# Designing a nanobody against a BrnT family toxin

The target was a BrnT family toxin from Paracoccaceae.

Target sequence: MTRLFTWDETKRLKTLEKHGLDFLDVISIFAADHLIIPARSDAEDRFAAIADWNGIMVAVFFTIRGDTTRIITARRARRHERNLYQTLYTRRDQENGIPH

Starting nanobody, numbered sequentially rather than by an antibody scheme: EVQLVESGGGLVQPGGSLRLSCAASGFILVVAHMSWVRQAPGKGLEWVAVIRGIADITDYVDSVKGRFTISRDNAKKSLYLQMNSLRAEDTAVYYCARGFNSGSRSISGIDVRGQGTLVTVSS

Modelled complex:
Amino acid sequence: MTRLFTWDETKRLKTLEKHGLDFLDVISIFAADHLIIPARSDAEDRFAAIADWNGIMVAVFFTIRGDTTRIITARRARRHERNLYQTLYTRRDQENGIPH
Amino acid sequence: EVQLVESGGGLVQPGGSLRLSCAASGFILVVAHMSWVRQAPGKGLEWVAVIRGIADITDYVDSVKGRFTISRDNAKKSLYLQMNSLRAEDTAVYYCARGFNSGSRSISGIDVRGQGTLVTVSS
Repeated sequence: MTRLFTWDETKRLKTLEKHGLDFLDVISIFAADHLIIPARSDAEDRFAAIADWNGIMVAVFFTIRGDTTRIITARRARRHERNLYQTLYTRRDQENGIPH
Repeated sequence: EVQLVESGGGLVQPGGSLRLSCAASGFILVVAHMSWVRQAPGKGLEWVAVIRGIADITDYVDSVKGRFTISRDNAKKSLYLQMNSLRAEDTAVYYCARGFNSGSRSISGIDVRGQGTLVTVSS
């Protein structure tokens, strides 16, 4: 299965200038640990991926269009987003029922 | 209303194969981290395999590597577990599960689980 990423090139360049985050680079988070949360949109289902990208906590906003993942924007994660990621990925929990 | 419905379990001899299916509804499958977990008779719940959202990166518990394959078909809203070279210790109820952080080798973070399908591996 091939997963393609798309975006508005003008938005990519503006996001890179404003936040120092290039869509070409930050999409690597989808191949690593990331949290998916719904994001509000009137026109389509949107999601945010929250992840640690090279020591920087980022939020990457996207939607699904057919076989493609369309990147909408990216920014540094806010405090509550970082806290949620840390709760889910840095908890001391062991798998219940697996390590007996 | 999120629903996961497993099917494909049954009785099979050691060395045999089964393919489990999971019909998913109420959410967009491609974005979710999806897992198979199992519970053997008298045992706790064990994580078996995960397919991570978007990039379809997979991982498996060591005891099934090379024998089991997790996959999904986003157009059919279905998750699968192909089980080959089955052993008696694979006998369990198998559950399809969704979680926001189930991309780890963990049952933590599973928020929806189906009713399960029984797989019995016996001579």

All structures and changes in binding described here were predicted by a computational model, not measured.

## CDR1, CDR2 and CDR3

The first design combined I28K in CDR1 with S108Y in CDR3. Ile28 had rested against target Asp45 and Phe47, while Ser108 had no steady partner. It ranked far lower than the starting baseline, and no reliable pose emerged. Lysine may have suited the aromatic Phe47 poorly, but the added tyrosine could also have been responsible.

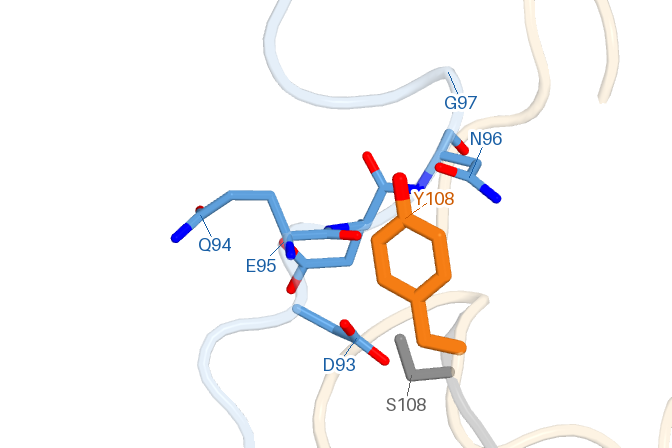
S108Y laid onto the earlier pose near target Asp93 to Gly97, with the old side chain gray, the new one orange and target residues blue. Throughout, dashed lines are the polar contacts of just the one model drawn; only those that persist from model to model count as bonds in the text.

I54F enlarged a CDR2 residue that lay against target Phe5, Phe30 and Phe62 and hydrogen-bonded through its backbone to Arg3. The design came out behind in the prediction and could not be placed with confidence. Although the patch was aromatic, it may have lacked room for another rigid ring.

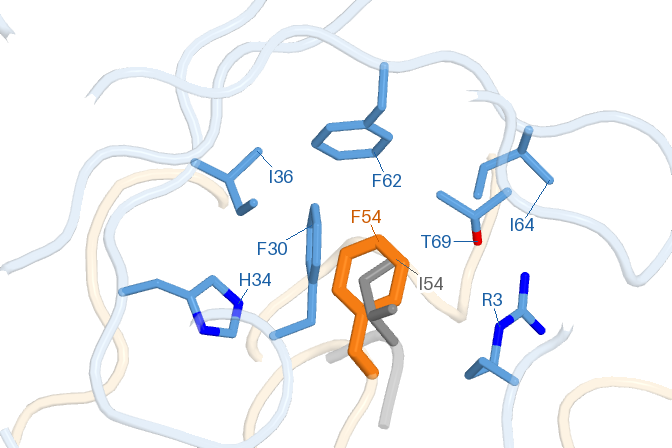
I54F among target Arg3, Phe30, Phe62 and Thr69.

## CDR3 along the target's strand and helix

N101F replaced an asparagine that touched target Leu88 and hydrogen-bonded to its backbone. The design ranked higher and became the baseline. In a shifted pose, the ring contacted target His34 and Leu35 along with Tyr85, Leu88 and Tyr89 of the helix. Binder Ser102 gained a hydrogen bond to the backbone of target His34, and binder Phe100 exchanged packing against target Ile36 for Leu88. Filling this largely hydrophobic site probably outweighed the loss of the asparagine's bond.

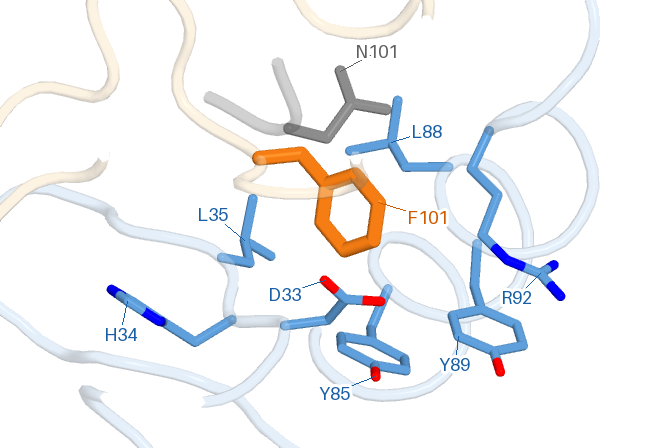
N101F beside target His34, Leu35, Tyr85, Leu88 and Tyr89.

Next door, F100R removed a ring that lay against target Leu35 and Leu88, at a position whose backbone paired with that of target Ile36. The design ranked about level with the baseline and was not kept. Arginine lost the packing but retained the backbone hydrogen bond, and binder Arg105 gained one with target Arg92. The main chain may have mattered more here than the ring, or the new contacts may have compensated.

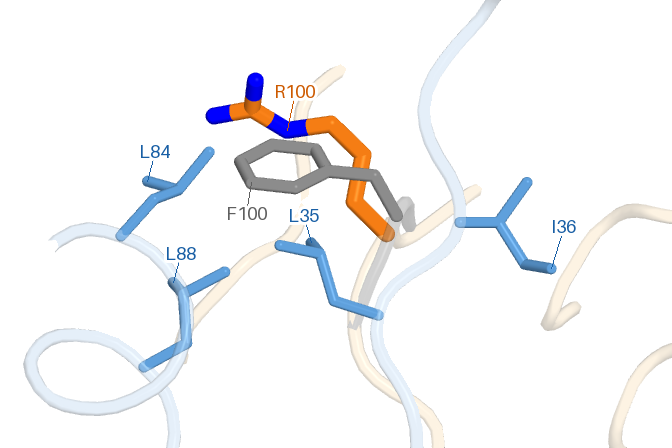
F100R near target Leu35, Ile36 and Leu88.

R105L and S106Y were tried together. Arg105 had only grazed target Arg92, whereas Ser106 sat against it and hydrogen-bonded to its backbone. The pair came out far behind in the prediction, with an uncertain pose. A tyrosine may have been too large for the serine's place, though the leucine's share was unknown.

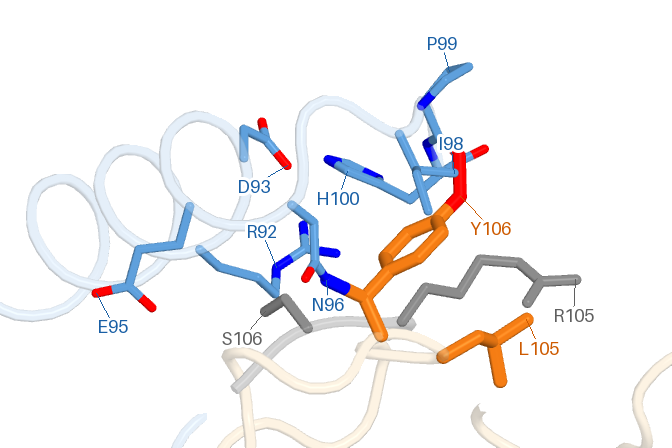
R105L and S106Y near target Arg92, Glu95 and Asn96.

Another design introduced two valines, F101V and R105V. Phe101 had bridged target Leu35 and the helix around Leu88, while Arg105 made little contact. This design ranked far lower and yielded no dependable pose. Valine was plausibly too short to span the ring's site, but the substitutions were not tested separately.

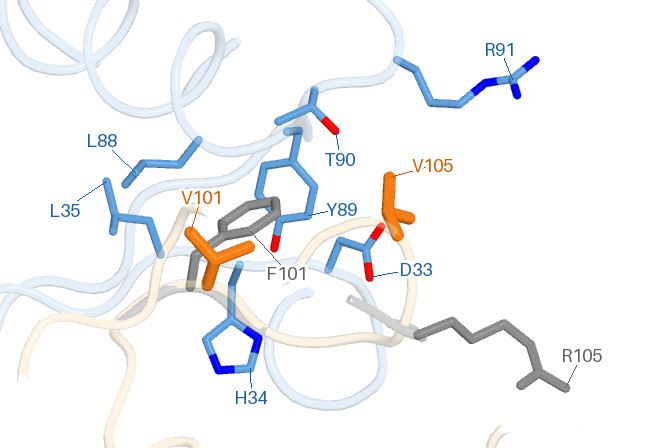
F101V and R105V with target His34, Leu35, Leu88 and Tyr89.

F101T with S106G altered the same bridging ring and the serine bonded to target Arg92. The prediction put the pair far behind. The pose moved, Thr101 reached only target Leu88 and Tyr89, and Gly106 held no steady contact. This again suggested that position 101 needed a large side chain, although losing the serine could have contributed.

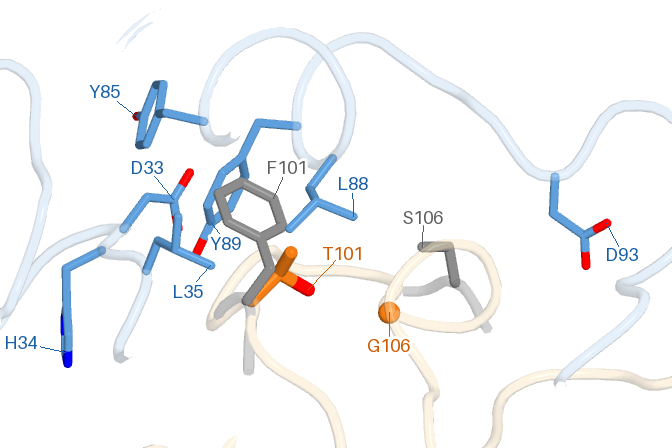
F101T and S106G with target Leu35, Tyr85, Leu88 and Tyr89.

S102N lengthened a residue whose main chain and hydroxyl both hydrogen-bonded to the backbone of target His34. The design ranked lower. Asn102 scarcely reached that histidine, and binder Phe100 lost its packing against target Leu35 and Leu88. The longer amide probably could not reproduce serine's close bonding geometry.

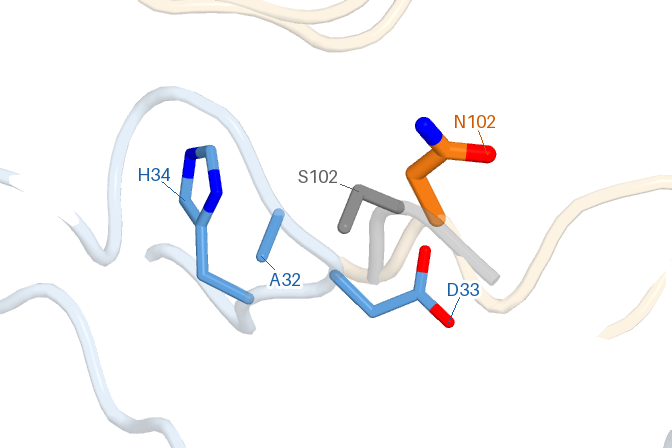
S102N beside target Ala32, Asp33 and His34.

G109P stiffened CDR3 at a glycine that only brushed target Leu88. It came out behind in the prediction. Proline made contact with target Leu88 and Arg91, but binder Ser102 lost a hydrogen bond to target His34, and binder Ser106 no longer packed against target Arg92. Restricting the backbone may have pulled the rest of the loop out of position.

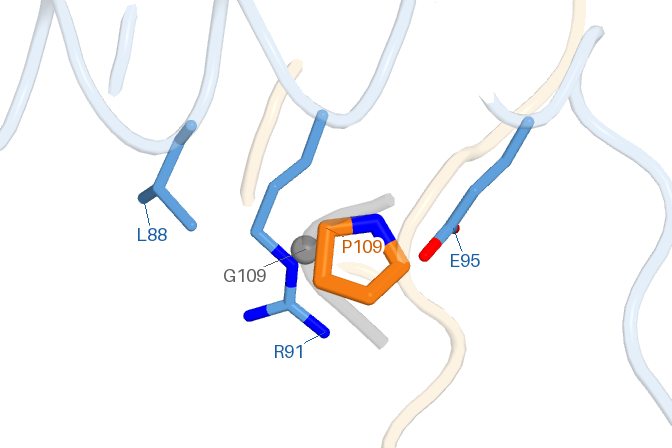
G109P near target Leu88, Arg91 and Glu95.

S106T added just a methyl group to the serine that touched target Arg92 and bonded to its backbone. The design ranked below the baseline. Threonine lost both interactions and made only glancing contact with target Glu95. Since the hydroxyl remained, the likely problem was the branched shape.

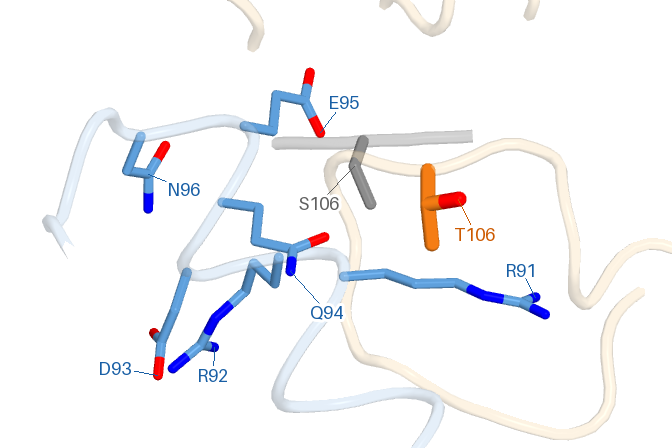
S106T alongside target Arg91 to Asn96.

## The target's hydrophobic face and the CDR3 flank

A32Y in CDR1 and A55L in CDR2 enlarged two alanines. Ala32 had no steady contact, and Ala55 lightly touched target Met1, Phe30 and Ala31. The design came out far ahead in the prediction, and both substitutions joined N101F in the baseline.

Tyr32 settled against target Ile36 and Phe47, and Leu55 against target Phe5, Phe30 and Ala31. New hydrogen bonds also linked binder Ser102 to target Asp33 and the backbone of binder Ile107 to target Glu95. Both larger side chains probably buried hydrophobic surface that the alanines could not reach, but neither could be credited alone.

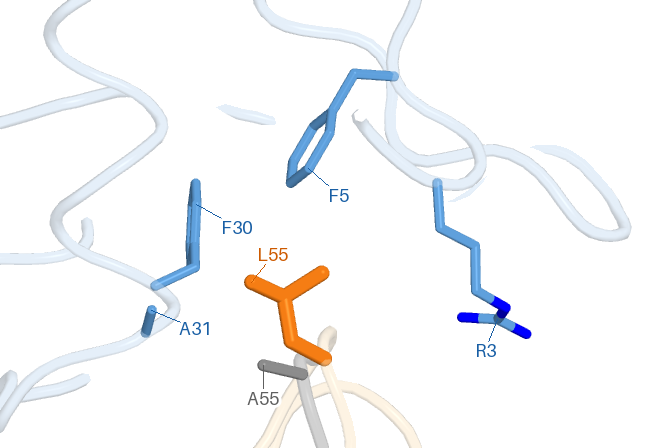
A55L among target Arg3, Phe5, Phe30 and Ala31.

I28T and S104A changed the isoleucine lying against target Asp45 and Phe47 and a serine that skimmed target Asp33, Arg92 and Asn96. The ranking was essentially unchanged, so the baseline stayed. Thr28 kept the contact with target Phe47, while Ala104 had no steady partner. The contacts given up appeared to matter little.

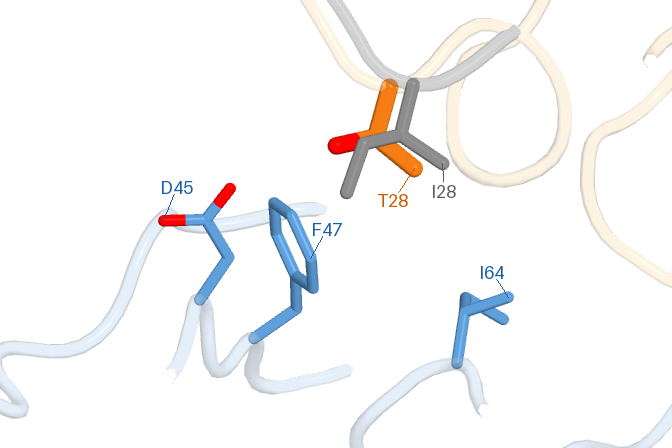
I28T near target Asp45, Phe47 and Ile64.

F100G was paired with S106R. Phe100 had touched target Leu35 and Ile36, pairing backbones with the latter, while Ser106 now touched target Arg92 and bonded to Glu95. The design ranked lower. Gly100 lost even the backbone bond, Arg106 only grazed the helix, and binder Phe101 lost contact with target Asp33 and Tyr85. Added flexibility at 100, added bulk at 106, or both may have unsettled the loop.

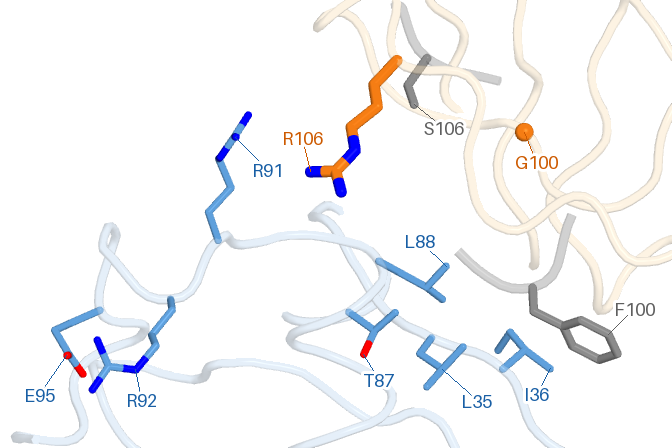
F100G and S106R with target Leu35, Ile36, Arg92 and Glu95.

V31D and F100I replaced a CDR1 valine nestled among target Ile36, Phe47, Phe62 and Ile64, and the CDR3 ring beside target Leu35 and Ile36. The design fell far behind in the prediction, and its placement was unresolved. Burying a carboxylate among nonpolar residues is costly, which made Asp31 a likely cause without excluding Ile100.

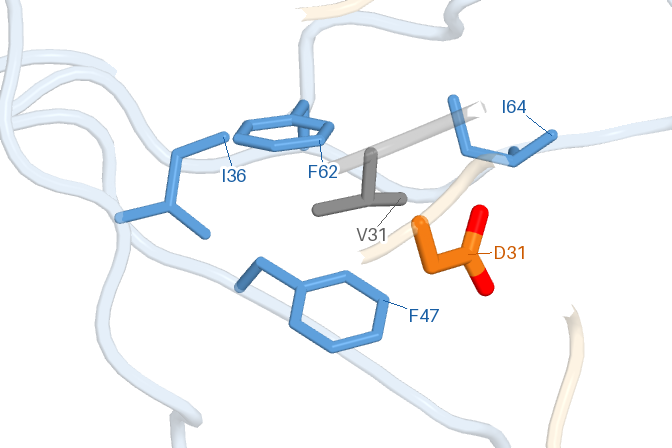
V31D among target Ile36, Phe47, Phe62 and Ile64.

V31L lengthened that same valine, while R52K changed a CDR2 arginine that formed a salt bridge with target Asp33. Together they ranked far lower. Lysine kept the bridge, but Leu31 lost target Ile64, and binder Tyr32 came away from target Ile36 and Phe47. Leucine may have displaced its neighbor, although an effect of the lysine could not be ruled out.

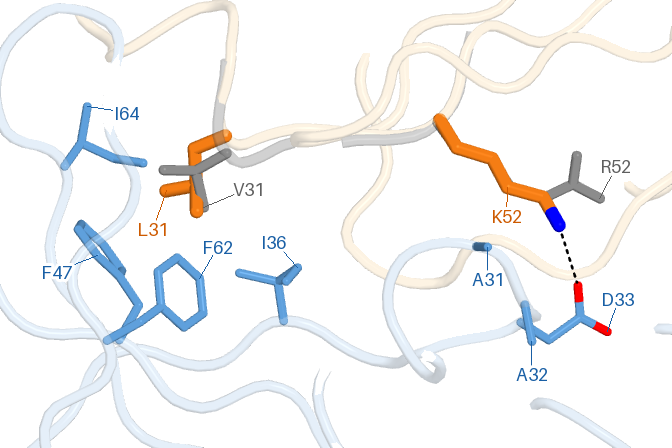
V31L and R52K with target Asp33, Ile36, Phe47, Phe62 and Ile64.

L55V and S108G shortened the CDR2 leucine resting on target Phe5, Phe30 and Ala31 and removed the side chain of a CDR3 serine whose backbone bonded to target Glu95. The design ranked below the baseline. Val55 reached only target Phe30, and Gly108 paired backbones with target Arg92 instead. Binder Ser102 and Ile107 also lost their hydrogen bonds to target Asp33 and Glu95, respectively. Valine was probably too short to cover the leucine's hydrophobic patch, though a more flexible CDR3 could also have played a part.

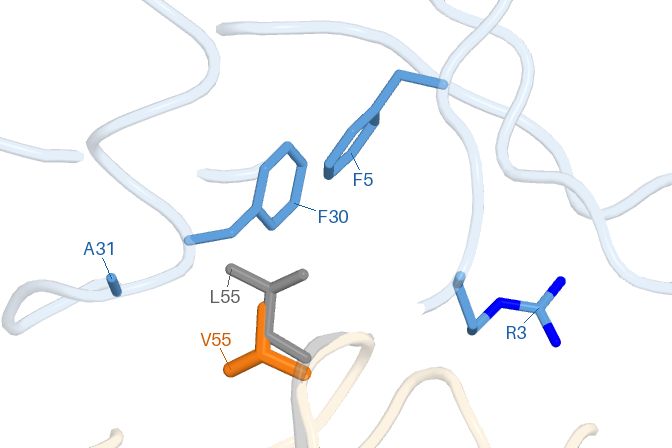
L55V among target Arg3, Phe5, Phe30 and Ala31.

G53R and G103A gave side chains to two glycines. Gly53 in CDR2 had faint contact with target Phe30 and His34, and Gly103 in CDR3 with target Asp33 and Arg92. In the prediction, the design came out far behind. Arg53 reached target Phe30, His34, Ile36 and Phe62, and Ala103 met target Arg92. However, binder Val31 and Tyr32 both lost target Ile36, and the tyrosine also lost target Phe47. The arginine may have competed for surface that CDR1 already covered well, though it was not tested alone.

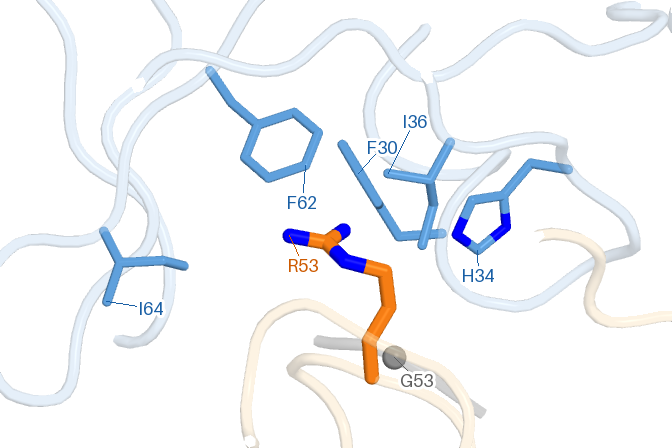
G53R among target Phe30, His34, Ile36 and Phe62.

I107H changed a CDR3 residue that bonded to target Glu95 through its backbone. The design ranked about even with the baseline and was not carried forward. Histidine leaned against the glutamate instead, and binder Ser102 lost its bond to target Asp33. The new packing may have offset these losses, or the bonds may have contributed little.

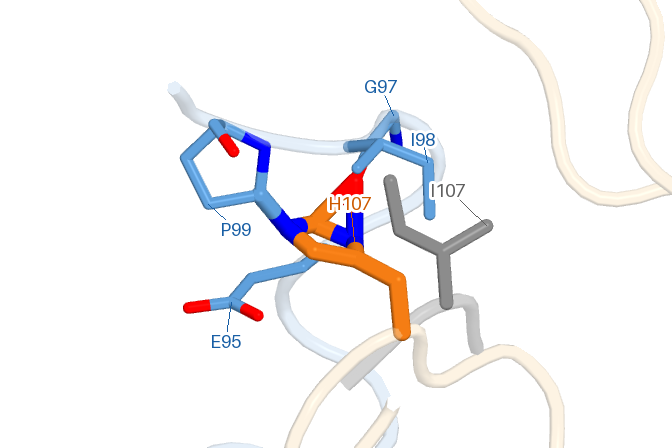
I107H near target Glu95, Gly97, Ile98 and Pro99.

## The whole interface

The best design carried A32Y, A55L and N101F. It ranked far higher than the starting nanobody, and its interface was predicted with confidence.

Final sequence: EVQLVESGGGLVQPGGSLRLSCAASGFILVVYHMSWVRQAPGKGLEWVAVIRGILDITDYVDSVKGRFTISRDNAKKSLYLQMNSLRAEDTAVYYCARGFFSGSRSISGIDVRGQGTLVTVSS

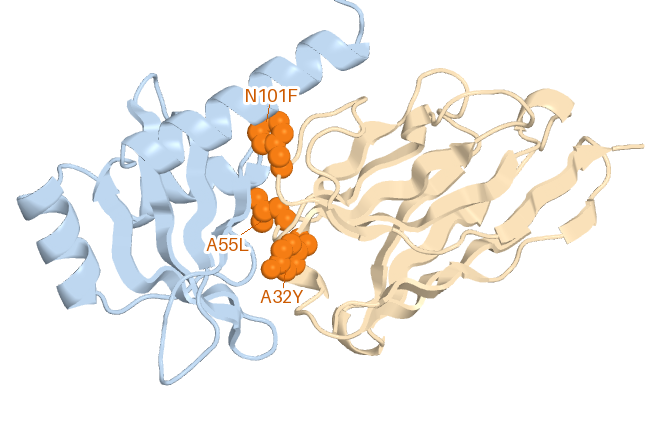
The final complex, with the target pale blue, the binder pale orange and the side chains introduced by A32Y, A55L and N101F as orange spheres.

The predictions favored closely fitted hydrophobic side chains over the target's nonpolar face. In CDR1, Val31 and the aromatic Tyr32 covered target Ile36 and Phe47. In CDR2, the aliphatic Ile54 and Leu55 covered target Phe5 and Phe30, with binder Arg52 pairing with target Asp33 nearby.

In CDR3, they favored a large aromatic residue at 101 between the target's strand and helix, small hydrogen-bonding serines at 102 and 106, and a residue at 100 that preserved backbone pairing with target Ile36. Binder positions 28, 104 and 107 tolerated threonine, alanine and histidine, respectively.

The predictions argued against a ring at binder position 54, larger residues at 102 or 106, and proline at 109. Less directly, paired substitutions argued against charge or extra length at 31, bulk at 53 and small residues at 55 or 101. Added bulk tended to be favored where it reached uncovered hydrophobic surface, and disfavored where it dislodged well-placed neighbors.